Target, a DUF5678 domain-containing protein from Planctomycetia: MSEYELNQQAAEQIRRDFKLGDQRFQNGQCVALLDGKVIAVKENMAEALKALRTVDSTPDRGMLVTVTAPAVDVIR

Starting antibody Fv, heavy and light variable domains: VH: QVQLQQSGAELMKPGASVKISCKATGYTFTDYEMEWVKQRPGHGLEWIGEIIPAMGITHYNEKFKGKATFTADKSSNTAYMQLSSLTSEDSAVYYCARSNGDNNSVIGYWGQGTSVTVSS VL: DIKMTQSPSSMYASLGERVTITCKASQDVDNYVNWFQQKPGKSPKTLIYRSTKLIDGVPSRFSGSGSGQDYSLTISSLEYEDMGIYYCLQAQYSPVTFGSGTKLEIK

This is the structural model for those sequences.
């Protein structure tokens, strides 16, 4: 399974459950993932990206996830 | 003025089930998680679990899986906890508690507690 | 489960004294620590969240500090109304876990 697929699975789990393994997340947090693992949890995407690049400066590695409840109603 | 109003004290027989309510006022019910906590003298405090009302997601402490069941009614802004197969070990004060308005905290505001007594 | 080792289990202190209560987590909980007070026969009252942030309406003599595994609650100048039992909890990892409490009495 590729790194991208591992990160994608972790991101989907976090958004679905607000949890990955034993680690709890709250609405509005920004999560940095590397190799399917949480490496940072920050208050905004800019800080999460900074943390990700501090751990690994490779431009295309890792994934950022916003923990947010999905929209349940769309009214037009 | 966040307020969490819990249902009244319960005297129960072993083997029965009880459902405790926690009515929320003073905030948007679906914006915050609701936590449930058990307190017994000599056993300290135990986290039972939580419900995210917006999504219906529940998380249980492993110790309470099969014992506690959480539901929420968004139309009445009320969270519920059902305890099944009651024993004397379930005699306790049970609290609901809301997370604080900051996304980085848990258990900011507490209900007044519901005493459950299981007699033989 | 993350163990929260709270100390001391009880203490006596004088009015106006600086009081410090500590909690040690069995692993790094990244400041997801709350402190709350409970008086006899009353529901708990949260004082501090996210290790250092004061709940609105809590007197400024209360403060929290720490990081990683080591956290503290400080009362800068003890008042009569501060008597009660103080607890910590961690909320970084499931299950949420609590310290065993510190009973604070004024002599």
């Amino acid at each position: 399974m590729s790194e991208y697929e591992l990160n994608q699975q972790a991101a989907e789990q976090i958004r679905r459950d607000f949890k990955l393994g034993d680690q709890r997340f709250q609405n509005g947090q920004c999560v940095a993932l590397l190799d399917g693992k949480v490496i940072a949890v920050k208050e905004n995407m800019a800080e999460a990206l900074k943390a990700l690049r501090t751990v690994d400066s490779t431009p295309d590695r890792g994934m950022l996830v916003t923990v947010t409840a999905p929209a349940v109603d769309v009214i037009r | 003025q966040v307020q969490l109003q819990q249902s009244g004290a319960e005297l129960m027989k072993p083997g029965a089930s009880v459902k405790i309510s926690c009515k929320a006022t003073g905030y948007t019910f679906t914006d915050y998680e609701m936590e449930w906590v058990k307190q017994r003298p000599g056993h300290g405090l135990e986290w039972i679990g939580e419900i995210i009302p917006a999504m219906g997601i529940t998380h249980y402490n492993e110790k309470f899986k099969g014992k506690a069941t959480f539901t929420a009614d968004k139309s009445s802004n009320t969270a519920y906890m059902q305890l099944s197969s009651l024993t004397s070990e379930d005699s306790a004060v049970y609290y609901c508690a809301r997370s604080n308005g900051d996304n980085n905290s848990v258990i900011g505001y507490w209900g007044q507690g519901t005493s459950v007594t299981v007699s033989s | 489960d993350i163990k929260m080792t709270q100390s001391p289990s009880s203490m006596y202190a004088s009015l106006g004294e600086r009081v410090t209560i500590t909690c040690k987590a069995s692993q790094d909980v990244d400041n997801y620590v709350n402190w709350f007070q409970q008086k006899p026969g009353k529901s708990p009252k949260t004082l501090i969240y996210r290790s250092t942030k004061l709940i609105d309406g809590v007197p400024s003599r209360f403060s929290g500090s720490g990081s990683g595994q080591d956290y503290s609650l400080t009362i800068s100048s003890l008042e009569y109304e501060d008597m009660g039992i103080y607890y910590c909890l961690q909320a970084q990892y499931s299950p949420v876990t609590f310290g065993s409490g510190t009973k604070l009495e004024i002599k």

The site centers on the target's R15 to Q29 stretch, which runs from a helix through a largely polar loop into a strand. Target V41, K42, E43, A69 and P70 complete it. Antibody residues are labeled heavy-chain or light-chain and numbered sequentially along each chain. All structures and binding effects here are computed rather than measured, so they may be mistaken. Each round is compared with the working design, the best so far, beginning with a starting Fv that the calculation cannot place reliably on the target.

Round 1 pairs heavy-chain D102F in CDR-H3 with light-chain K53D in CDR-L2, and is predicted to impair binding. One replacement trades an acid for an aromatic ring and the other reverses a charge. Neither design has a dependable placement, so contacts cannot explain the result. Both replacements are dropped.

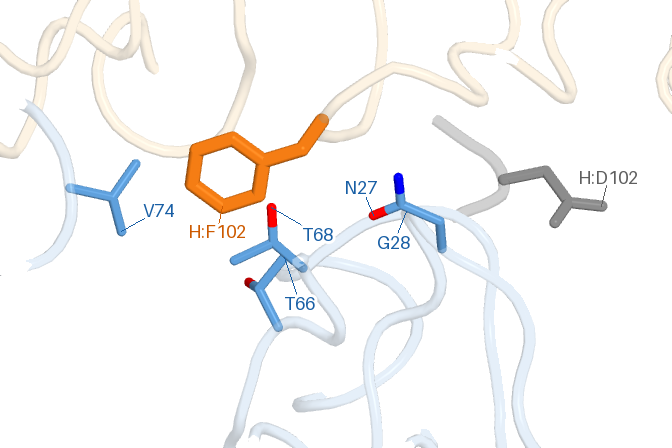
Heavy-chain D102F near target N27, G28, T66, T68 and V74, with the old binder overlaid on the new pose, the old side chain gray, the new one orange and target residues blue. Each close-up shows one of several predicted models, with close polar atoms joined by dashes; the text counts only contacts that most of the models share.

Round 2, heavy-chain N104H in CDR-H3, leaves predicted binding about the same. The binding geometry is as uncertain with the imidazole ring as with the amide, and the asparagine stays.

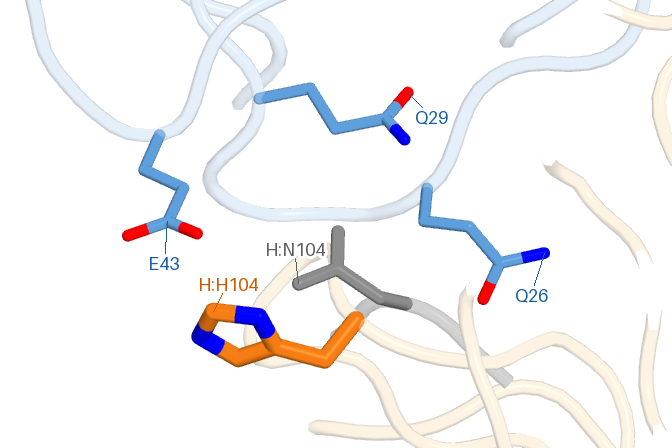
Heavy-chain N104H with target Q26, Q29 and E43.

Round 3 changes CDR-L3 with light-chain A91G, Q92L and S94D, and the result is expected to be a stronger binder. A defined complex now emerges. The backbones of light-chain G91 and L92 hydrogen-bond to target R24, and the leucine rests against target Q23. Light-chain D94 forms a salt bridge with target K19, lies against R24 and shares a backbone hydrogen bond with D22. An acid plausibly suits these basic neighbors, though the round cannot apportion credit. All three replacements enter the working design.

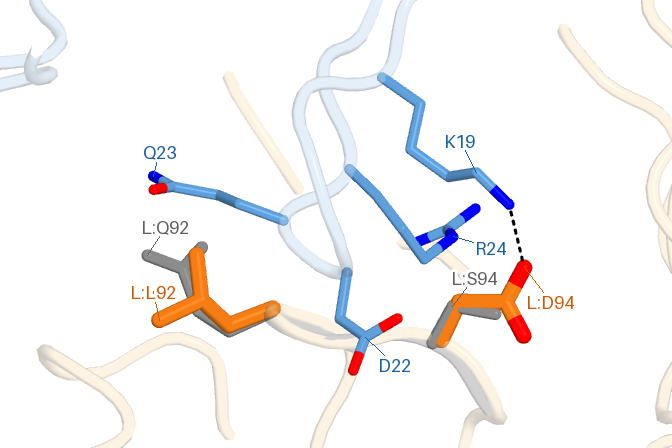
Light-chain S94D and Q92L with target K19, D22, Q23 and R24.

In round 4, the calculation favors heavy-chain E33Q in CDR-H1. The glutamate lay against target Q26, whereas the glutamine hydrogen-bonds to the backbone of target F25. An amide can donate a hydrogen bond and a carboxylate cannot, which may explain the gain. Nearby, heavy-chain N103 meets target G28, heavy-chain N104 trades a backbone bond to target Q26 for a hydrogen bond to E43, and heavy-chain I57 eases away from target D17. The replacement is kept.

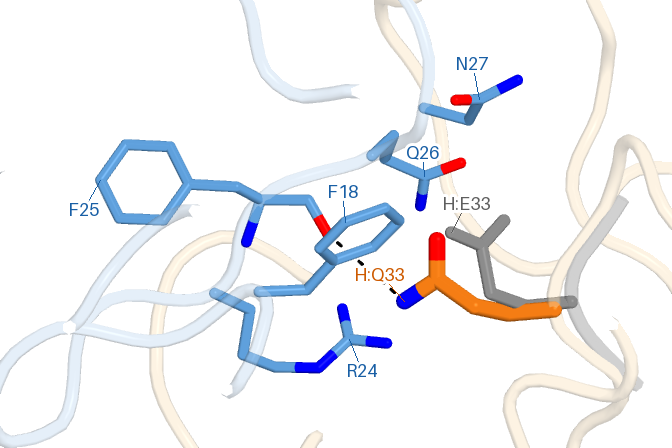
Heavy-chain E33Q with target F18, R24, F25, Q26 and N27.

Round 5 tries light-chain L92Y, with no appreciable change in predicted binding. The tyrosine preserves the contact with target Q23 and the backbone bond to R24, and adds a hydrogen bond to Q23. The shared contacts appear to matter more than the added one. The working design retains leucine.

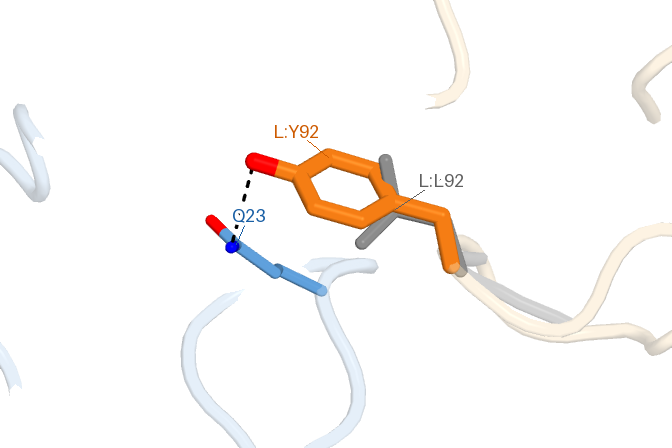
Light-chain L92Y with target Q23.

Round 6 combines light-chain Y93E and D94E, and is predicted to impair binding severely. Previously the tyrosine lay along target D22 and Q23 while the aspartate paired with K19. Now the Fv has no reliable placement. Glutamate at light-chain 93 may repel target D22, and the longer acid at 94 may fit poorly, but the effects cannot be separated. Neither is kept.

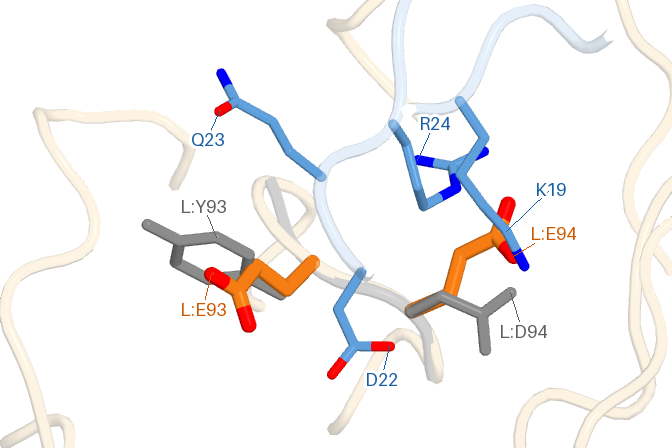
Light-chain D94E and Y93E overlaid on the earlier design's pose, with target K19, D22, Q23 and R24.

Round 7, heavy-chain S99T with S105N in CDR-H3, is predicted to improve binding. Both serines only grazed target Q26. The threonine now hydrogen-bonds to it, while the asparagine settles against target R24, with hydrogen bonds involving each residue's backbone. Heavy-chain N103 shifts from target G28 to bond with Q29 and touch K42 and E43, and heavy-chain N104 loses its bond to E43. Slightly larger polar side chains seem to reach the target loop better. The pair is carried forward.

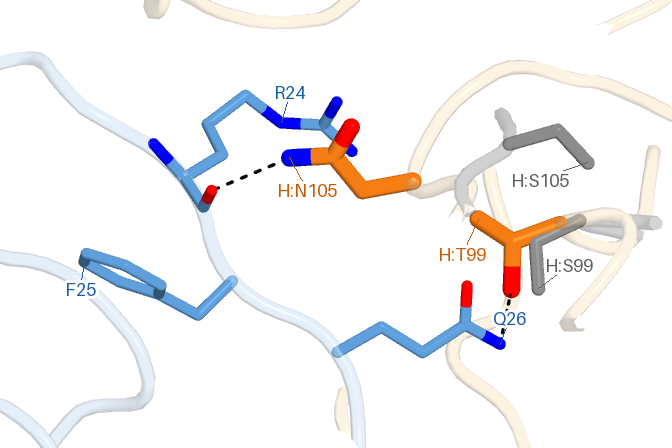
Heavy-chain S105N and S99T with target R24, F25 and Q26.

The calculation is essentially indifferent to heavy-chain T99Q in round 8. The glutamine gives up the hydrogen bond to target Q26 and only brushes R24, F25 and Q26. Heavy-chain N105 may compensate, since it gains contact with target F25 and hydrogen bonds to Q26 and Q29. Threonine remains in place.

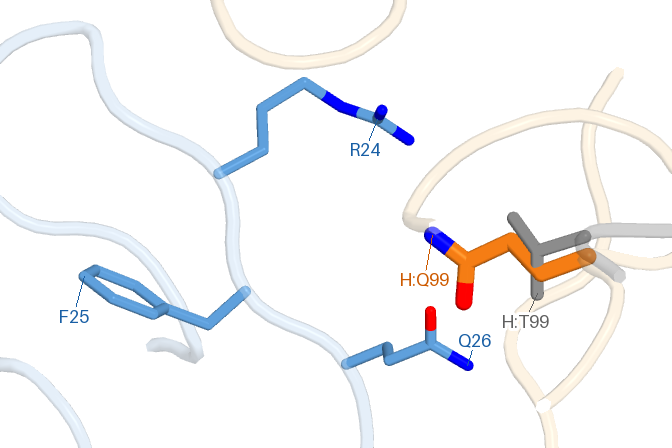
Heavy-chain T99Q with target R24, F25 and Q26.

Round 9 makes light-chain D94Q, which is expected to be a much weaker binder. The aspartate sat against target K19 and R24, pairing with the lysine and bonding to D22 through its backbone. With glutamine, the complex is no longer well defined. This lone replacement both removes the charge and lengthens the side chain, so it suggests that a short acid is important here. It is discarded.

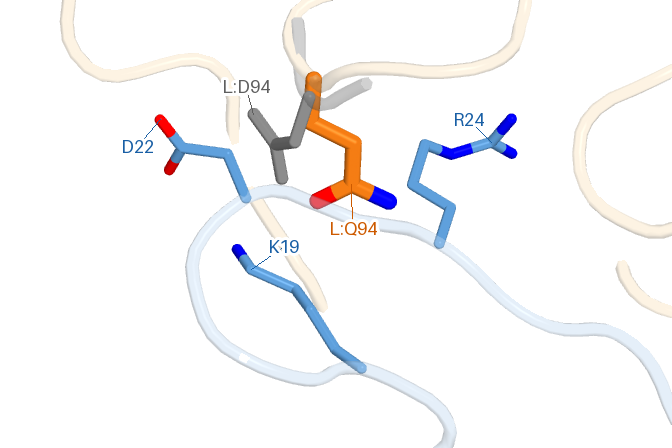
Light-chain D94Q overlaid on the earlier design's pose, with target K19, D22 and R24.

Round 10 brings heavy-chain N103S and N105D, a combination disfavored by the calculation. Heavy-chain N103 bonded to target Q29 and the V41 backbone and touched K42 and E43, but serine holds no lasting contact. Aspartate at heavy-chain 105 loses the bonds to target R24 and just skims Q26. The serine is probably too short, and the aspartate lacks the amide's donor group. Heavy-chain D31 gains a backbone bond to target N27, evidently too little to compensate, and both asparagines stay.

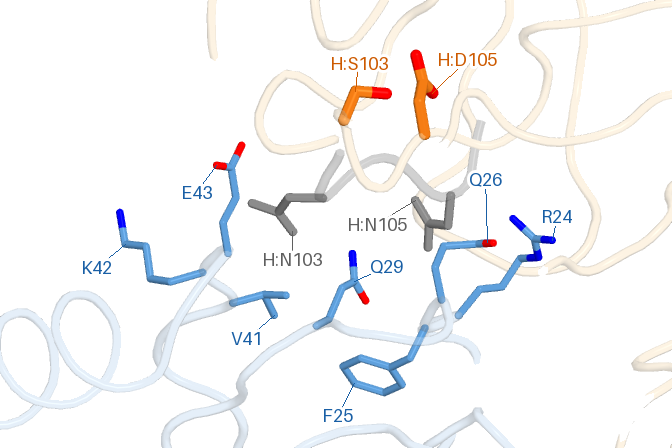
Heavy-chain N103S and N105D with target R24, F25, Q26, Q29, V41, K42 and E43.

In round 11, heavy-chain P53L and light-chain Y93F together are predicted to impair binding. Neither proline nor leucine at this CDR-H2 position engages the target consistently, and the phenylalanine covers target D22 and Q23 as the tyrosine did. The contacts therefore offer no explanation, though losing the proline's rigidity or the tyrosine's hydroxyl could matter. The working design is unchanged.

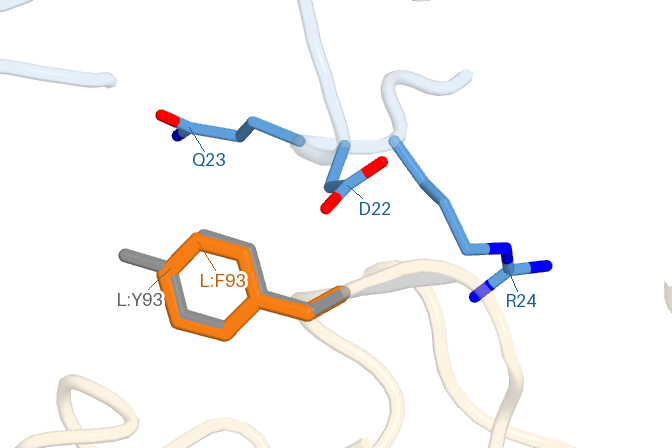
Light-chain Y93F with target D22, Q23 and R24.

Round 12 pairs heavy-chain I52K in CDR-H2 with heavy-chain N103Q, giving what is expected to be a weaker binder. The lysine keeps the isoleucine's contact with target F18 and also reaches D17. The glutamine leaves target V41 and K42, bonding to the backbones of G28 and E43 and, through its own backbone, to Q29.

Elsewhere, salt bridges form from heavy-chain E50 to target K19 and from light-chain D94 to target R24, and heavy-chain N104 bonds to target E43. However, heavy-chain Q33 loses target F25 and Q26, and heavy-chain M55 loses target F18. The new polar contacts apparently do not repay those losses, and neither replacement is adopted.

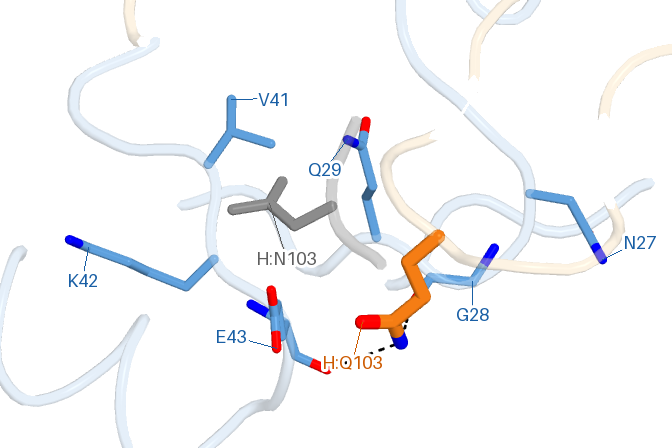
Heavy-chain N103Q with target N27, G28, Q29, V41, K42 and E43.

Heavy-chain E35R, in round 13, is strongly disfavored by the calculation. This CDR-H1 glutamate formed a salt bridge with target R24, and with arginine the Fv loses its defined placement. A bulky positive side chain facing another arginine probably causes both repulsion and crowding. The glutamate stays.

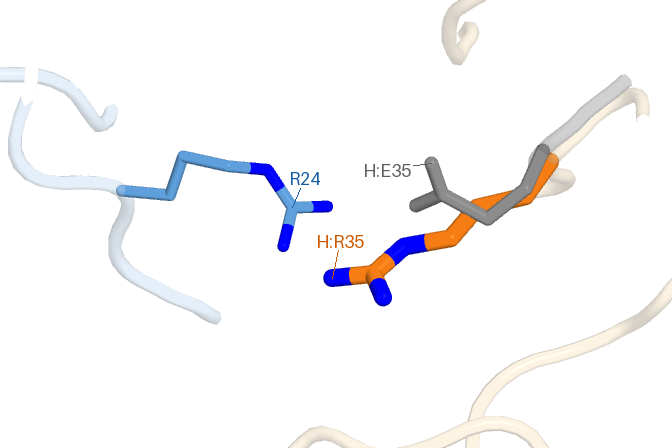
Heavy-chain E35R overlaid on the earlier design's pose, with target R24.

Round 14 shortens a CDR-H2 side chain with heavy-chain I57V, and is predicted to improve binding. Isoleucine and valine both make only glancing contact with target R16 and D17, and heavy-chain N103 loses its contact with target K42. These contacts do not account for the gain. Valine joins the working design.

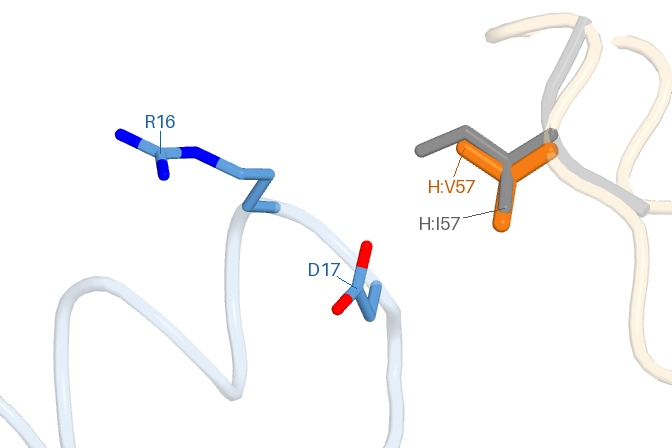
Heavy-chain I57V with target R16 and D17.

With heavy-chain D31Y and N105F, round 15 is expected to yield a weaker binder. In CDR-H1, the tyrosine lies against target N27 and bonds to it through its backbone, where the aspartate was only just in reach. The phenylalanine still touches target R24 and Q26 but loses the asparagine's hydrogen bonds to R24. Heavy-chain M55 also slips off target A69. The missing hydrogen bonds are a plausible cause, although neither replacement is tested alone. Both are dropped.

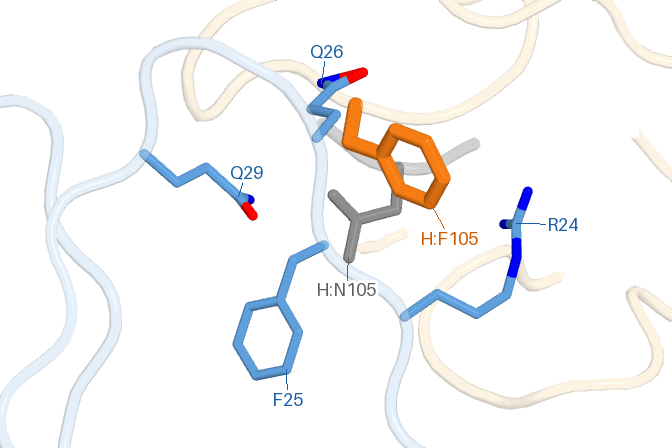
Heavy-chain N105F with target R24, F25, Q26 and Q29.

Round 16 combines heavy-chain V106A in CDR-H3 with light-chain I55M in CDR-L2, and the calculation favors it. Neither position maintains contact with the target before or after, but heavy-chain N103 regains a hydrogen bond to the target V41 backbone. The benefit may be indirect, through the way the loops settle, and cannot be assigned to either replacement. Both are carried forward.

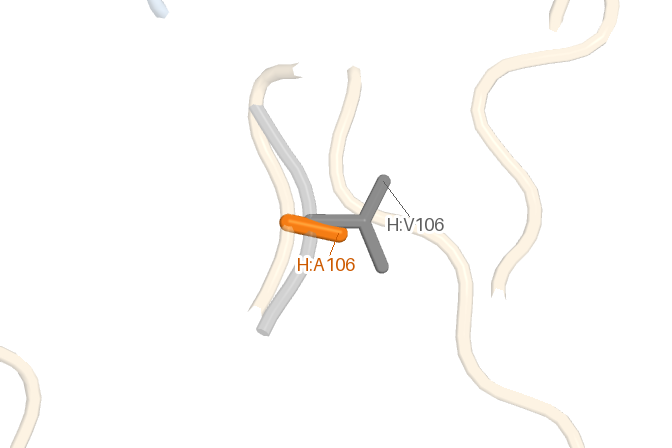
Heavy-chain V106A, with no target residue near enough to be drawn.

Round 17, heavy-chain T99S with N105Y, is predicted to impair binding. The serine loses the threonine's hydrogen bond to target Q26. The tyrosine has a backbone bond to Q26 but gives up the asparagine's bonds to target R24 and Q29, and the salt bridge from light-chain K53 to target E43 also disappears. As in round 15, a ring seems a poor substitute for the amide, though the serine may contribute too. Neither is retained.

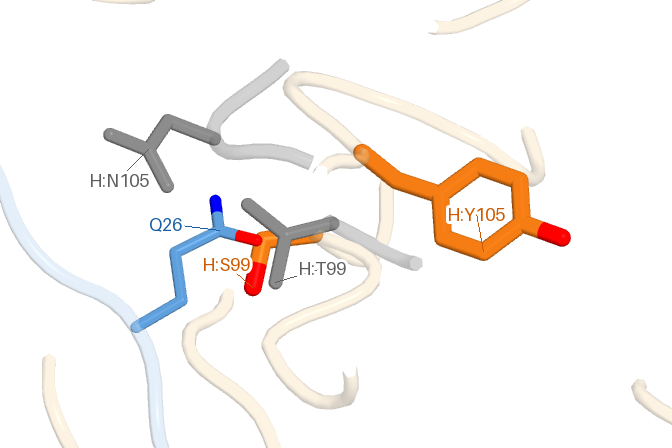
Heavy-chain N105Y and T99S with target Q26, the old binder overlaid on the new pose.

Round 18 tries light-chain Y93R, which is disfavored by the calculation. The arginine forms a salt bridge with target D22 but loses the tyrosine's contact with Q23, and heavy-chain N103 loses its bond to the target V41 backbone. Covering both D22 and Q23 may be worth more than the charge pair. Tyrosine stays.

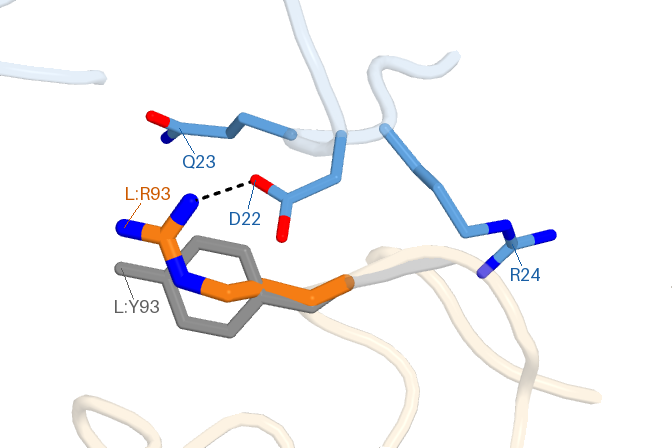
Light-chain Y93R with target D22, Q23 and R24.

The best design overall comes from round 16. It carries heavy-chain E33Q, I57V, S99T, S105N and V106A, and light-chain I55M, A91G, Q92L and S94D. It has a well-defined modelled interface and is expected to be a much stronger binder than the starting Fv.

Final sequence: VH: QVQLQQSGAELMKPGASVKISCKATGYTFTDYQMEWVKQRPGHGLEWIGEIIPAMGVTHYNEKFKGKATFTADKSSNTAYMQLSSLTSEDSAVYYCARTNGDNNNAIGYWGQGTSVTVSS VL: DIKMTQSPSSMYASLGERVTITCKASQDVDNYVNWFQQKPGKSPKTLIYRSTKLMDGVPSRFSGSGSGQDYSLTISSLEYEDMGIYYCLQGLYDPVTFGSGTKLEIK

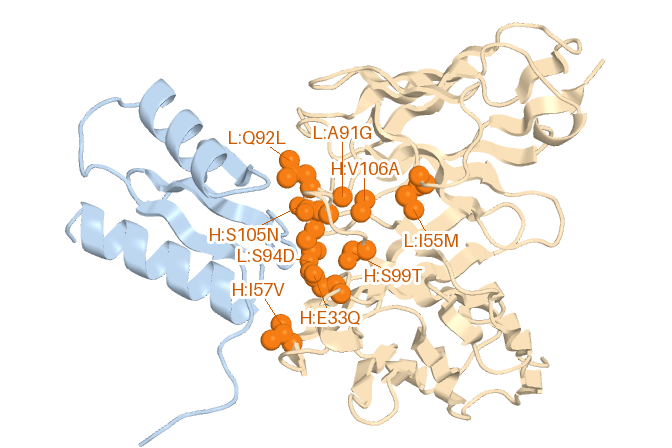
The final complex, with the target pale blue, the binder pale orange and side chains that differ from the start as orange spheres.

The predictions favor a binder that surrounds target R24 with acids and backbone hydrogen bonds. Heavy-chain E35 and E50 supply the charge, the backbones of light-chain G91 and L92 and heavy-chain N105 supply hydrogen bonds, and light-chain V96 rests alongside. Next to this, a short acid at light-chain 94 pairs with target K19, and tyrosine at light-chain 93 covers D22 and Q23. Light-chain 92 accepts leucine or tyrosine.

Along target F25 to Q29 and V41, the predictions favor neutral polar side chains: heavy-chain Q33, N103 and N105, with threonine or glutamine at heavy-chain 99. Heavy-chain I52 and M55 provide a hydrophobic surface for target F18, with M55 extending to A69 and P70. At the edges, heavy-chain H59 meets target D17 and K19, the heavy-chain D31 backbone bonds to target N27, and light-chain K53 pairs with target E43.

The clearest things to avoid are arginine at heavy-chain 35 and glutamine at light-chain 94. Arginine at light-chain 93 is also disfavored, as is every tested combination that replaces heavy-chain N103 or N105. An added salt bridge or hydrogen bond is not enough to improve predicted binding, particularly when it comes at the expense of existing contacts.